# Tuning a minibinder against a cupin domain

The target is a cupin domain-containing protein from Baekduia sp., possibly one domain of a larger protein. Its binding site spans strands and neighboring loops, mixing hydrophobic and charged side chains.

Target sequence: MAPAGTTPPHRGGGGRRLPRSGRVTSEPVRVEKPWGHELIMERNDDFVVKRILLRAGHRSSLQLHVRKREWVIVEAGQVELTIGADPQALEVRTLQAGGVYRVPPGTVHRVLAVDDATILEIATPGDDDIVRLDDDYGRGT

Starting binder, 90 residues: MNKEIFEKFFEKNPKVQYELYLSAKKVYEKLKKKGDLDEKELKKARNKKIKKLVKKYGFDFEKFGVSEEEMFKFLEKKFDEFIKILKENQ

Modelled complex:
Amino acid sequence: MAPAGTTPPHRGGGGRRLPRSGRVTSEPVRVEKPWGHELIMERNDDFVVKRILLRAGHRSSLQLHVRKREWVIVEAGQVELTIGADPQALEVRTLQAGGVYRVPPGTVHRVLAVDDATILEIATPGDDDIVRLDDDYGRGT
Amino acid sequence: MNKEIFEKFFEKNPKVQYELYLSAKKVYEKLKKKGDLDEKELKKARNKKIKKLVKKYGFDFEKFGVSEEEMFKFLEKKFDEFIKILKENQ
């Protein structure tokens, strides 16, 4: 039986509480991108949480992650999600605030902001292992 | 020239990185299906795939001032990293 209260049972290396090293939370780390920016809200041994702000009419690269697994919630605005295992047969879906999707490892995906959009990304921890297939911005960094 | 220049190469030539990933995935899946994931067979298959890739994109490597030998070694490292991750995802 799970313990009463707000905390679920611990399962091996997962589910640990966030560190409290004299600061309960740190300020989000802002990362500028050609299409907008990311706010890294949390990074620990169990997961990474990012709030991603996309400007209307801009889109992420067409990409996959070799290791990273993502769970994404559209918080505001409207996006078009392009997604699939085969880049020659990708599905396109429109998502509004409250919409959710998952990106398993090896899944090709791209998000286009139909209007100014905010998405919340929860991902497995670790270094970025992105493989880009196409990019509107010719990124060299 | 080191890790940083090769990362910039991939960023400017995303097709190369994607083809390297596909090559790694194909080799991994083929050897796993045969039940033959030993280091020697993997290394042989890797070197074959990377030789083809280096020949296909040799002109693009020259633009970055990188020798074929240097690029081969970098692609070997990235290929092995992809294999390690593919094993971990099982």

The structures here are predictions, and every outcome is computed from them rather than measured.

The binder meets the target mainly through helices 2 and 4. Each trial mutates the parent, meaning the best design so far, which is replaced only when a variant scores above it. Target residues are labelled as such; all others belong to the binder.

## Trial 1: Y18W

Y18, in helix 2, rests against target L64, P87, V131 and L133. What does tryptophan do here?

Result: The mutation is expected to hurt. No reliable binding mode emerges, perhaps because the larger ring fits poorly in these surroundings.

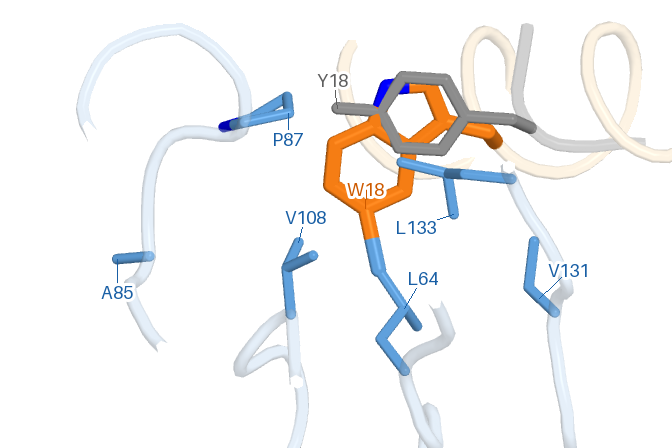
Y18W near target L64, V131 and L133, with the old side chain gray, the new orange and target residues blue. Only one of the repeated predictions is pictured each time, with dashes for its possible hydrogen bonds; the discussion ignores those that don't recur across predictions.

## Trial 2: Q17Y, Y21K, I85W

In helix 2, Q17 hydrogen-bonds to the target I130 backbone and Y21 covers target L64 and V66. In helix 4, I85 meets target V66 and R67. How does replacing all three fare?

Result: The variant scores far below the parent and cannot be placed confidently. Charge against a hydrophobic patch may contribute, though no mutation is isolated.

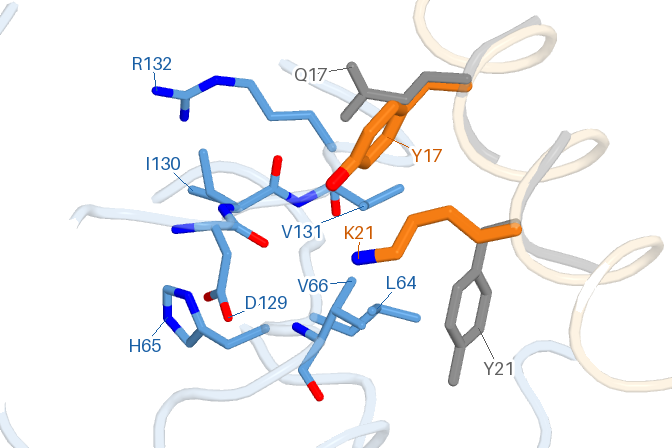
Y21K and Q17Y overlaid on the parent's pose, near target L64, V66 and I130.

## Trial 3: K8M, Y21D, I85L

K8, in helix 1, has no lasting target contact, while Y21 and I85 share target V66. What follows from mutating them together?

Result: The calculation strongly disfavors this set, leaving its placement uncertain. Burying aspartate against target L64 and V66 is one plausible cost.

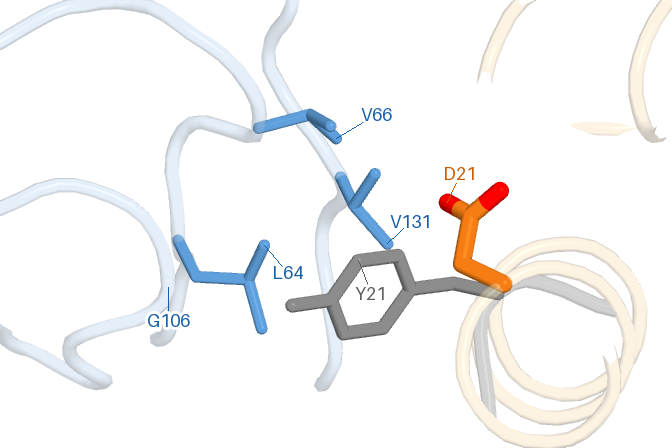
Y21D overlaid on the parent's pose, near target L64 and V66.

## Trial 4: K12L, Q17Y, Y21F

K12, in helix 1, grazes target G140; Q17 touches target I130 and V131, and Y21 target L64 and V66. How do more hydrophobic replacements compare?

Result: They are expected to hurt greatly, and no dependable complex is predicted. Losing Y21's hydroxyl or crowding position 17 could be responsible.

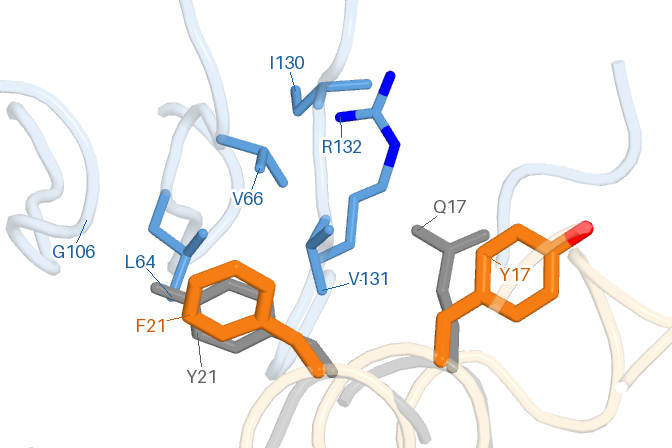
Y21F and Q17Y overlaid on the parent's pose, near target L64, V66 and I130.

## Trial 5: P14Q, Q17K, Y28F

Along helix 2, P14 touches target R132, Q17 bonds to target I130, and Y28 has no regular target partner. What do these mutations change?

Result: The calculation favors this variant, which becomes the parent. Q14 hydrogen-bonds to the target R132 backbone and touches target G140. K17 keeps glutamine's contacts and adds a salt bridge to target D129. Elsewhere, N89 gains target P105, while E11 loses target G140 and F82 loses target V131. The added polar bonds probably help, but credit cannot be divided.

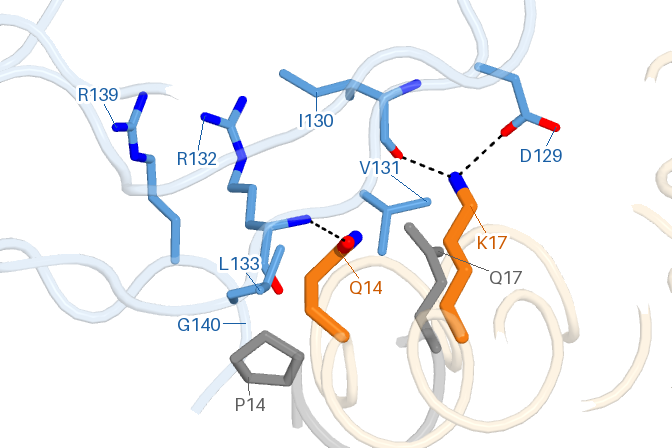
P14Q and Q17K near target D129, I130, R132 and G140.

## Trial 6: Q14G, K17L, D60P

Q14 bonds to target R132, and K17 to target D129 and I130; D60, in helix 3, lacks steady target contact. How do glycine, leucine and proline fare?

Result: They score far below the parent, with no clear docking position. Leucine cannot form the salt bridge, and glycine and proline may destabilize their helices.

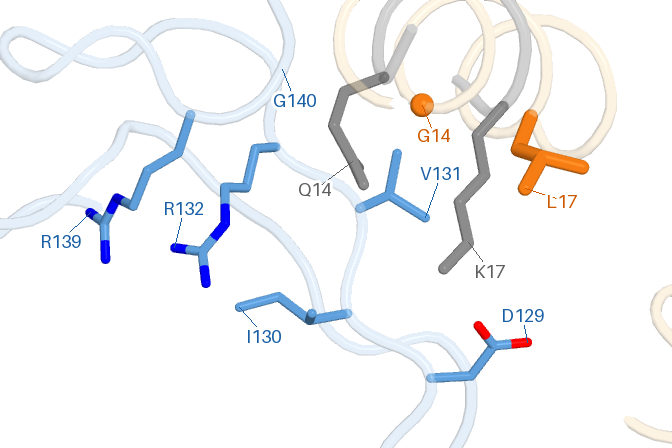
Q14G and K17L overlaid on the parent's pose, near target D129, I130 and R132.

## Trial 7: F82H

F82, in helix 4, leans on target V66. What happens with a smaller, more polar ring?

Result: Histidine is disfavored by the calculation. It still touches target V66, but probably suits that nonpolar side chain less well.

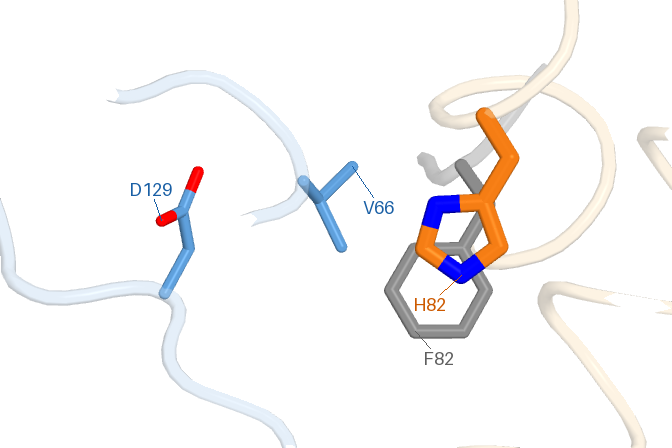
F82H near target V66 and D129.

## Trial 8: Y18W

Y18 now contacts target L64, V131 and L133. How does tryptophan fare in this parent?

Result: It scores far below tyrosine, and the binder's placement becomes unreliable. Again, the surroundings may not accommodate the larger ring.

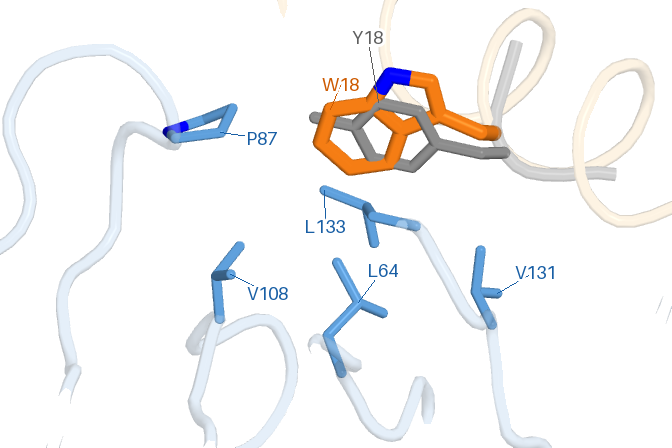
Y18W near target L64, V131 and L133.

## Trial 9: L75A

L75, in helix 4, makes no persistent target contact. Does shortening it matter?

Result: The variant scores about level with the parent, which stays. A75 also lacks a target partner, suggesting that this position contributes little to the interface.

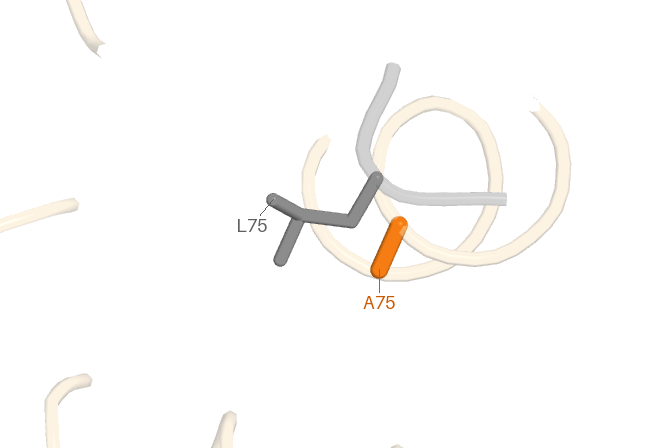
L75A, with no target residue close enough to draw.

## Trial 10: Q14S, K17L, Y18F

Q14 bonds to target R132, K17 pairs with target D129, and Y18 lies against target L64, V131 and L133. What does changing all three do?

Result: The combination is expected to hurt badly and yields no convincing complex. Shortening or removing polar groups may sacrifice bonds that position helix 2.

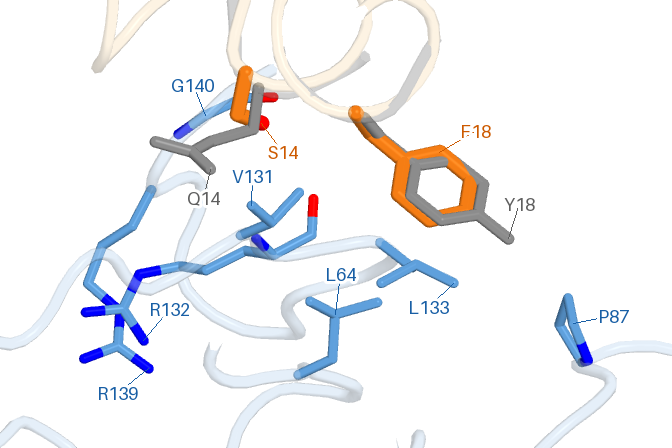
Y18F and Q14S overlaid on the parent's pose, near target L64, V131 and R132.

## Trial 11: Y21H

Y21 sits against target L64 and V66. How does histidine compare?

Result: The calculation strongly disfavors it and finds no trustworthy placement. This single mutation suggests that the patch needs tyrosine's larger, more hydrophobic ring.

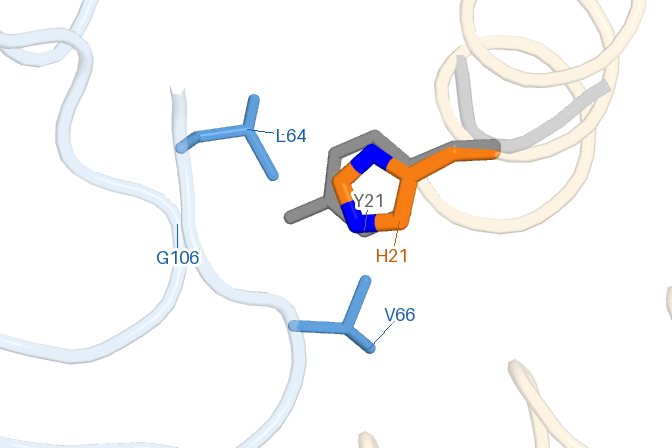
Y21H near target L64, V66 and G106.

## Trial 12: Y18W, L22F, N89L

Y18 touches target L64, V131 and L133, while L22, one turn along, has no stable target contact. In helix 4, N89 hydrogen-bonds to the target V66 backbone and touches target P105. What is the combined effect?

Result: This variant scores far above the parent and replaces it. W18 contacts target L62, V108, V131, R132 and L133, and F22 reaches target L64, P87 and V108. L89 keeps target P105 but loses the hydrogen bond.

Since Y18W alone is disfavored, its companions evidently matter. F22 may complement W18 by covering target L64, which position 18 no longer touches, although L89 could also contribute.

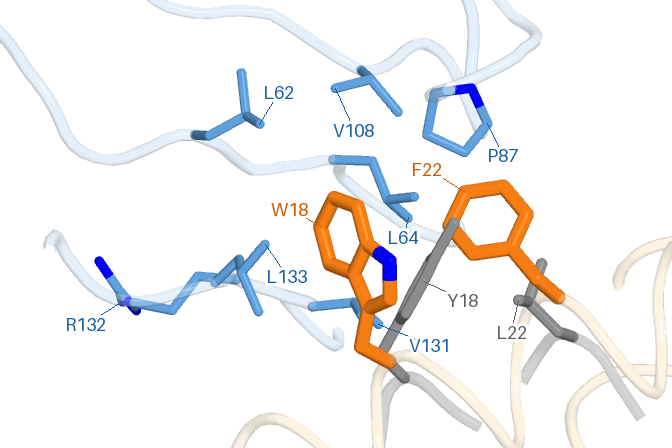
Y18W and L22F near target L62, L64, P87, V108 and L133.

## Trial 13: K78P, E88Q, L89M

In helix 4, K78 and E88 form salt bridges with target D129 and R67 respectively, and L89 touches target P105. How does the interface respond?

Result: The set is expected to hurt substantially. M89 retains target P105, but both bridges vanish and the binder shifts. Despite some new packing, K17 loses target D129, W18 target R132, and Y21 target L64. Lost charge pairing and a proline-distorted helix are both plausible causes.

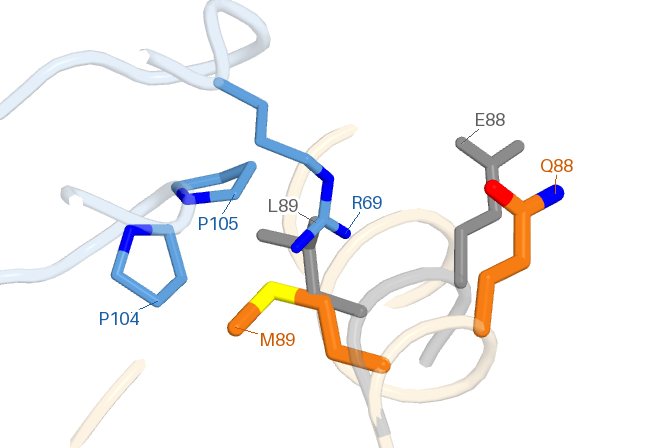
L89M and E88Q near target R69, P104 and P105, with the parent overlaid on the variant's pose.

## Trial 14: Y21P, F82Y, L89I

Y21 contacts target L64, V66 and V131, F82 target V66, and L89 target P105. Where does this trio rank?

Result: It falls far below the parent, without a reliable binding mode. Proline removes the ring at 21 and probably disturbs helix 2, though the other mutations may add costs.

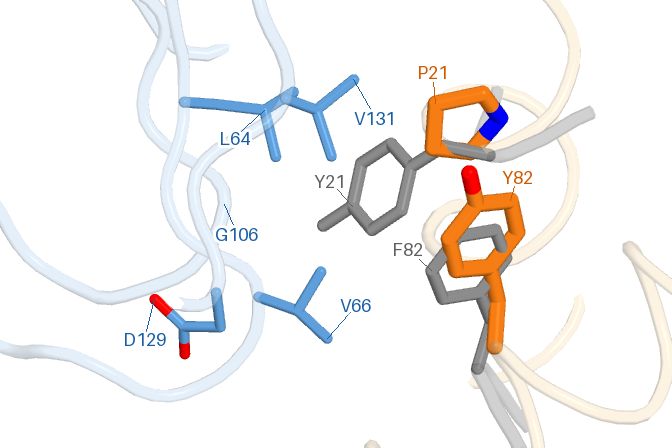
Y21P and F82Y near target L64, V66 and V131.

## Trial 15: Q14G, K17L, S23D

Q14 touches target R132, K17 bonds to target D129 and I130, and S23, also in helix 2, has no consistent target contact. What do these substitutions bring?

Result: They are heavily disfavored by the calculation, and docking is uncertain. As in trial 6, a looser helix and a missing salt bridge could explain it.

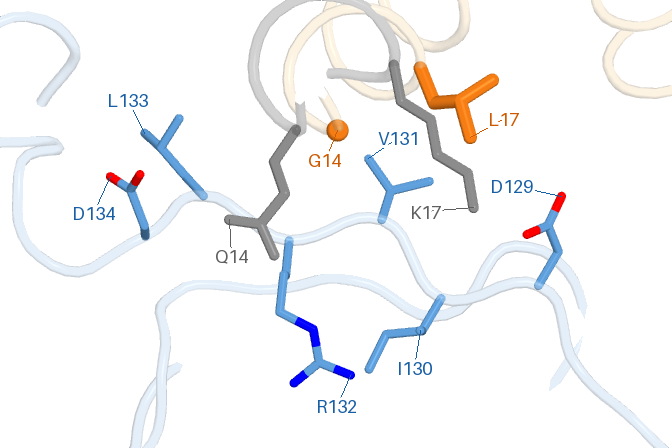
K17L and Q14G overlaid on the parent's pose, near target D129, I130 and R132.

## Trial 16: K17M, F22I, L89W

K17 pairs with target D129, F22 covers target L64, P87 and V108, and L89 meets target P105. How do these nonpolar replacements perform?

Result: The variant scores far below the parent, its position unresolved. Possible reasons include lost charge at 17, shorter reach at 22 and crowding at 89.

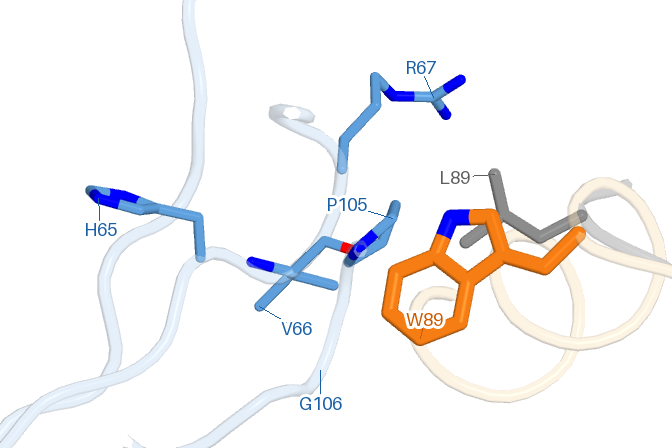
L89W overlaid on the parent's pose, near target V66, R67 and P105.

## Trial 17: L86M

L86, in helix 4, has no sustained target contact. Does methionine make a difference?

Result: The mutation is expected to help and is carried forward. M86 has no steady target partner either, so the contacts do not explain the gain.

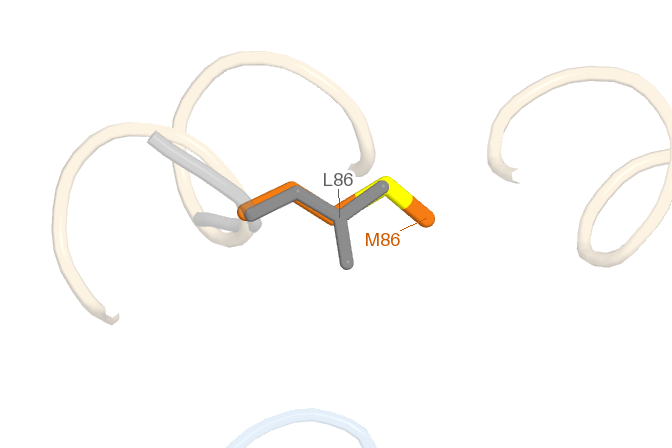
L86M, with no target residue close enough to draw.

## The final design

The best design carries P14Q, Q17K, Y18W, L22F, Y28F, L86M and N89L. It scores far above the start, with a confidently predicted interface.

Final sequence: MNKEIFEKFFEKNQKVKWELYFSAKKVFEKLKKKGDLDEKELKKARNKKIKKLVKKYGFDFEKFGVSEEEMFKFLEKKFDEFIKIMKELQ

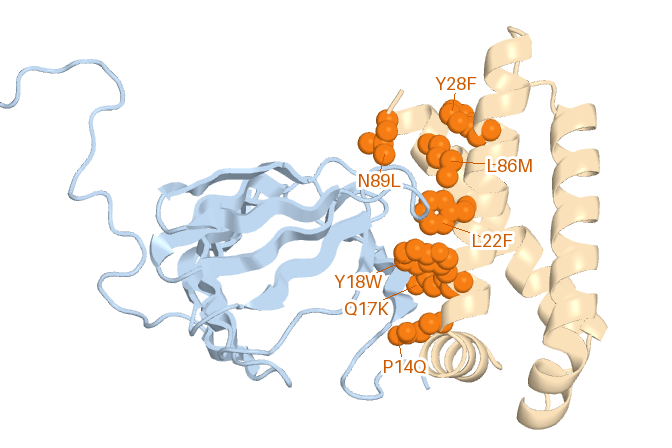
The final complex, with the target pale blue, the binder pale orange and side chains that differ from the start as orange spheres.

## What this target wants

The predictions favor an aromatic face on helix 2 over target L62, L64, V66, P87, V108, V131 and L133. That means tyrosine at 21, with tryptophan at 18 when accompanied by F22 and L89. Beside it, they favor glutamine at 14 against target R132, and lysine at 17 reaching target D129 and the target I130 backbone.

On helix 4, the favored design places hydrophobic F82 and I85 against target V66 and L89 against target P105, while K78 and E88 pair with target D129 and R67. Methionine is preferred at 86 for unclear reasons.

The calculations argue against histidine at 21 or 82 and against Y18W alone. They also disfavor combinations that put charge at 21, remove salt bridges, or introduce glycine or proline into helices.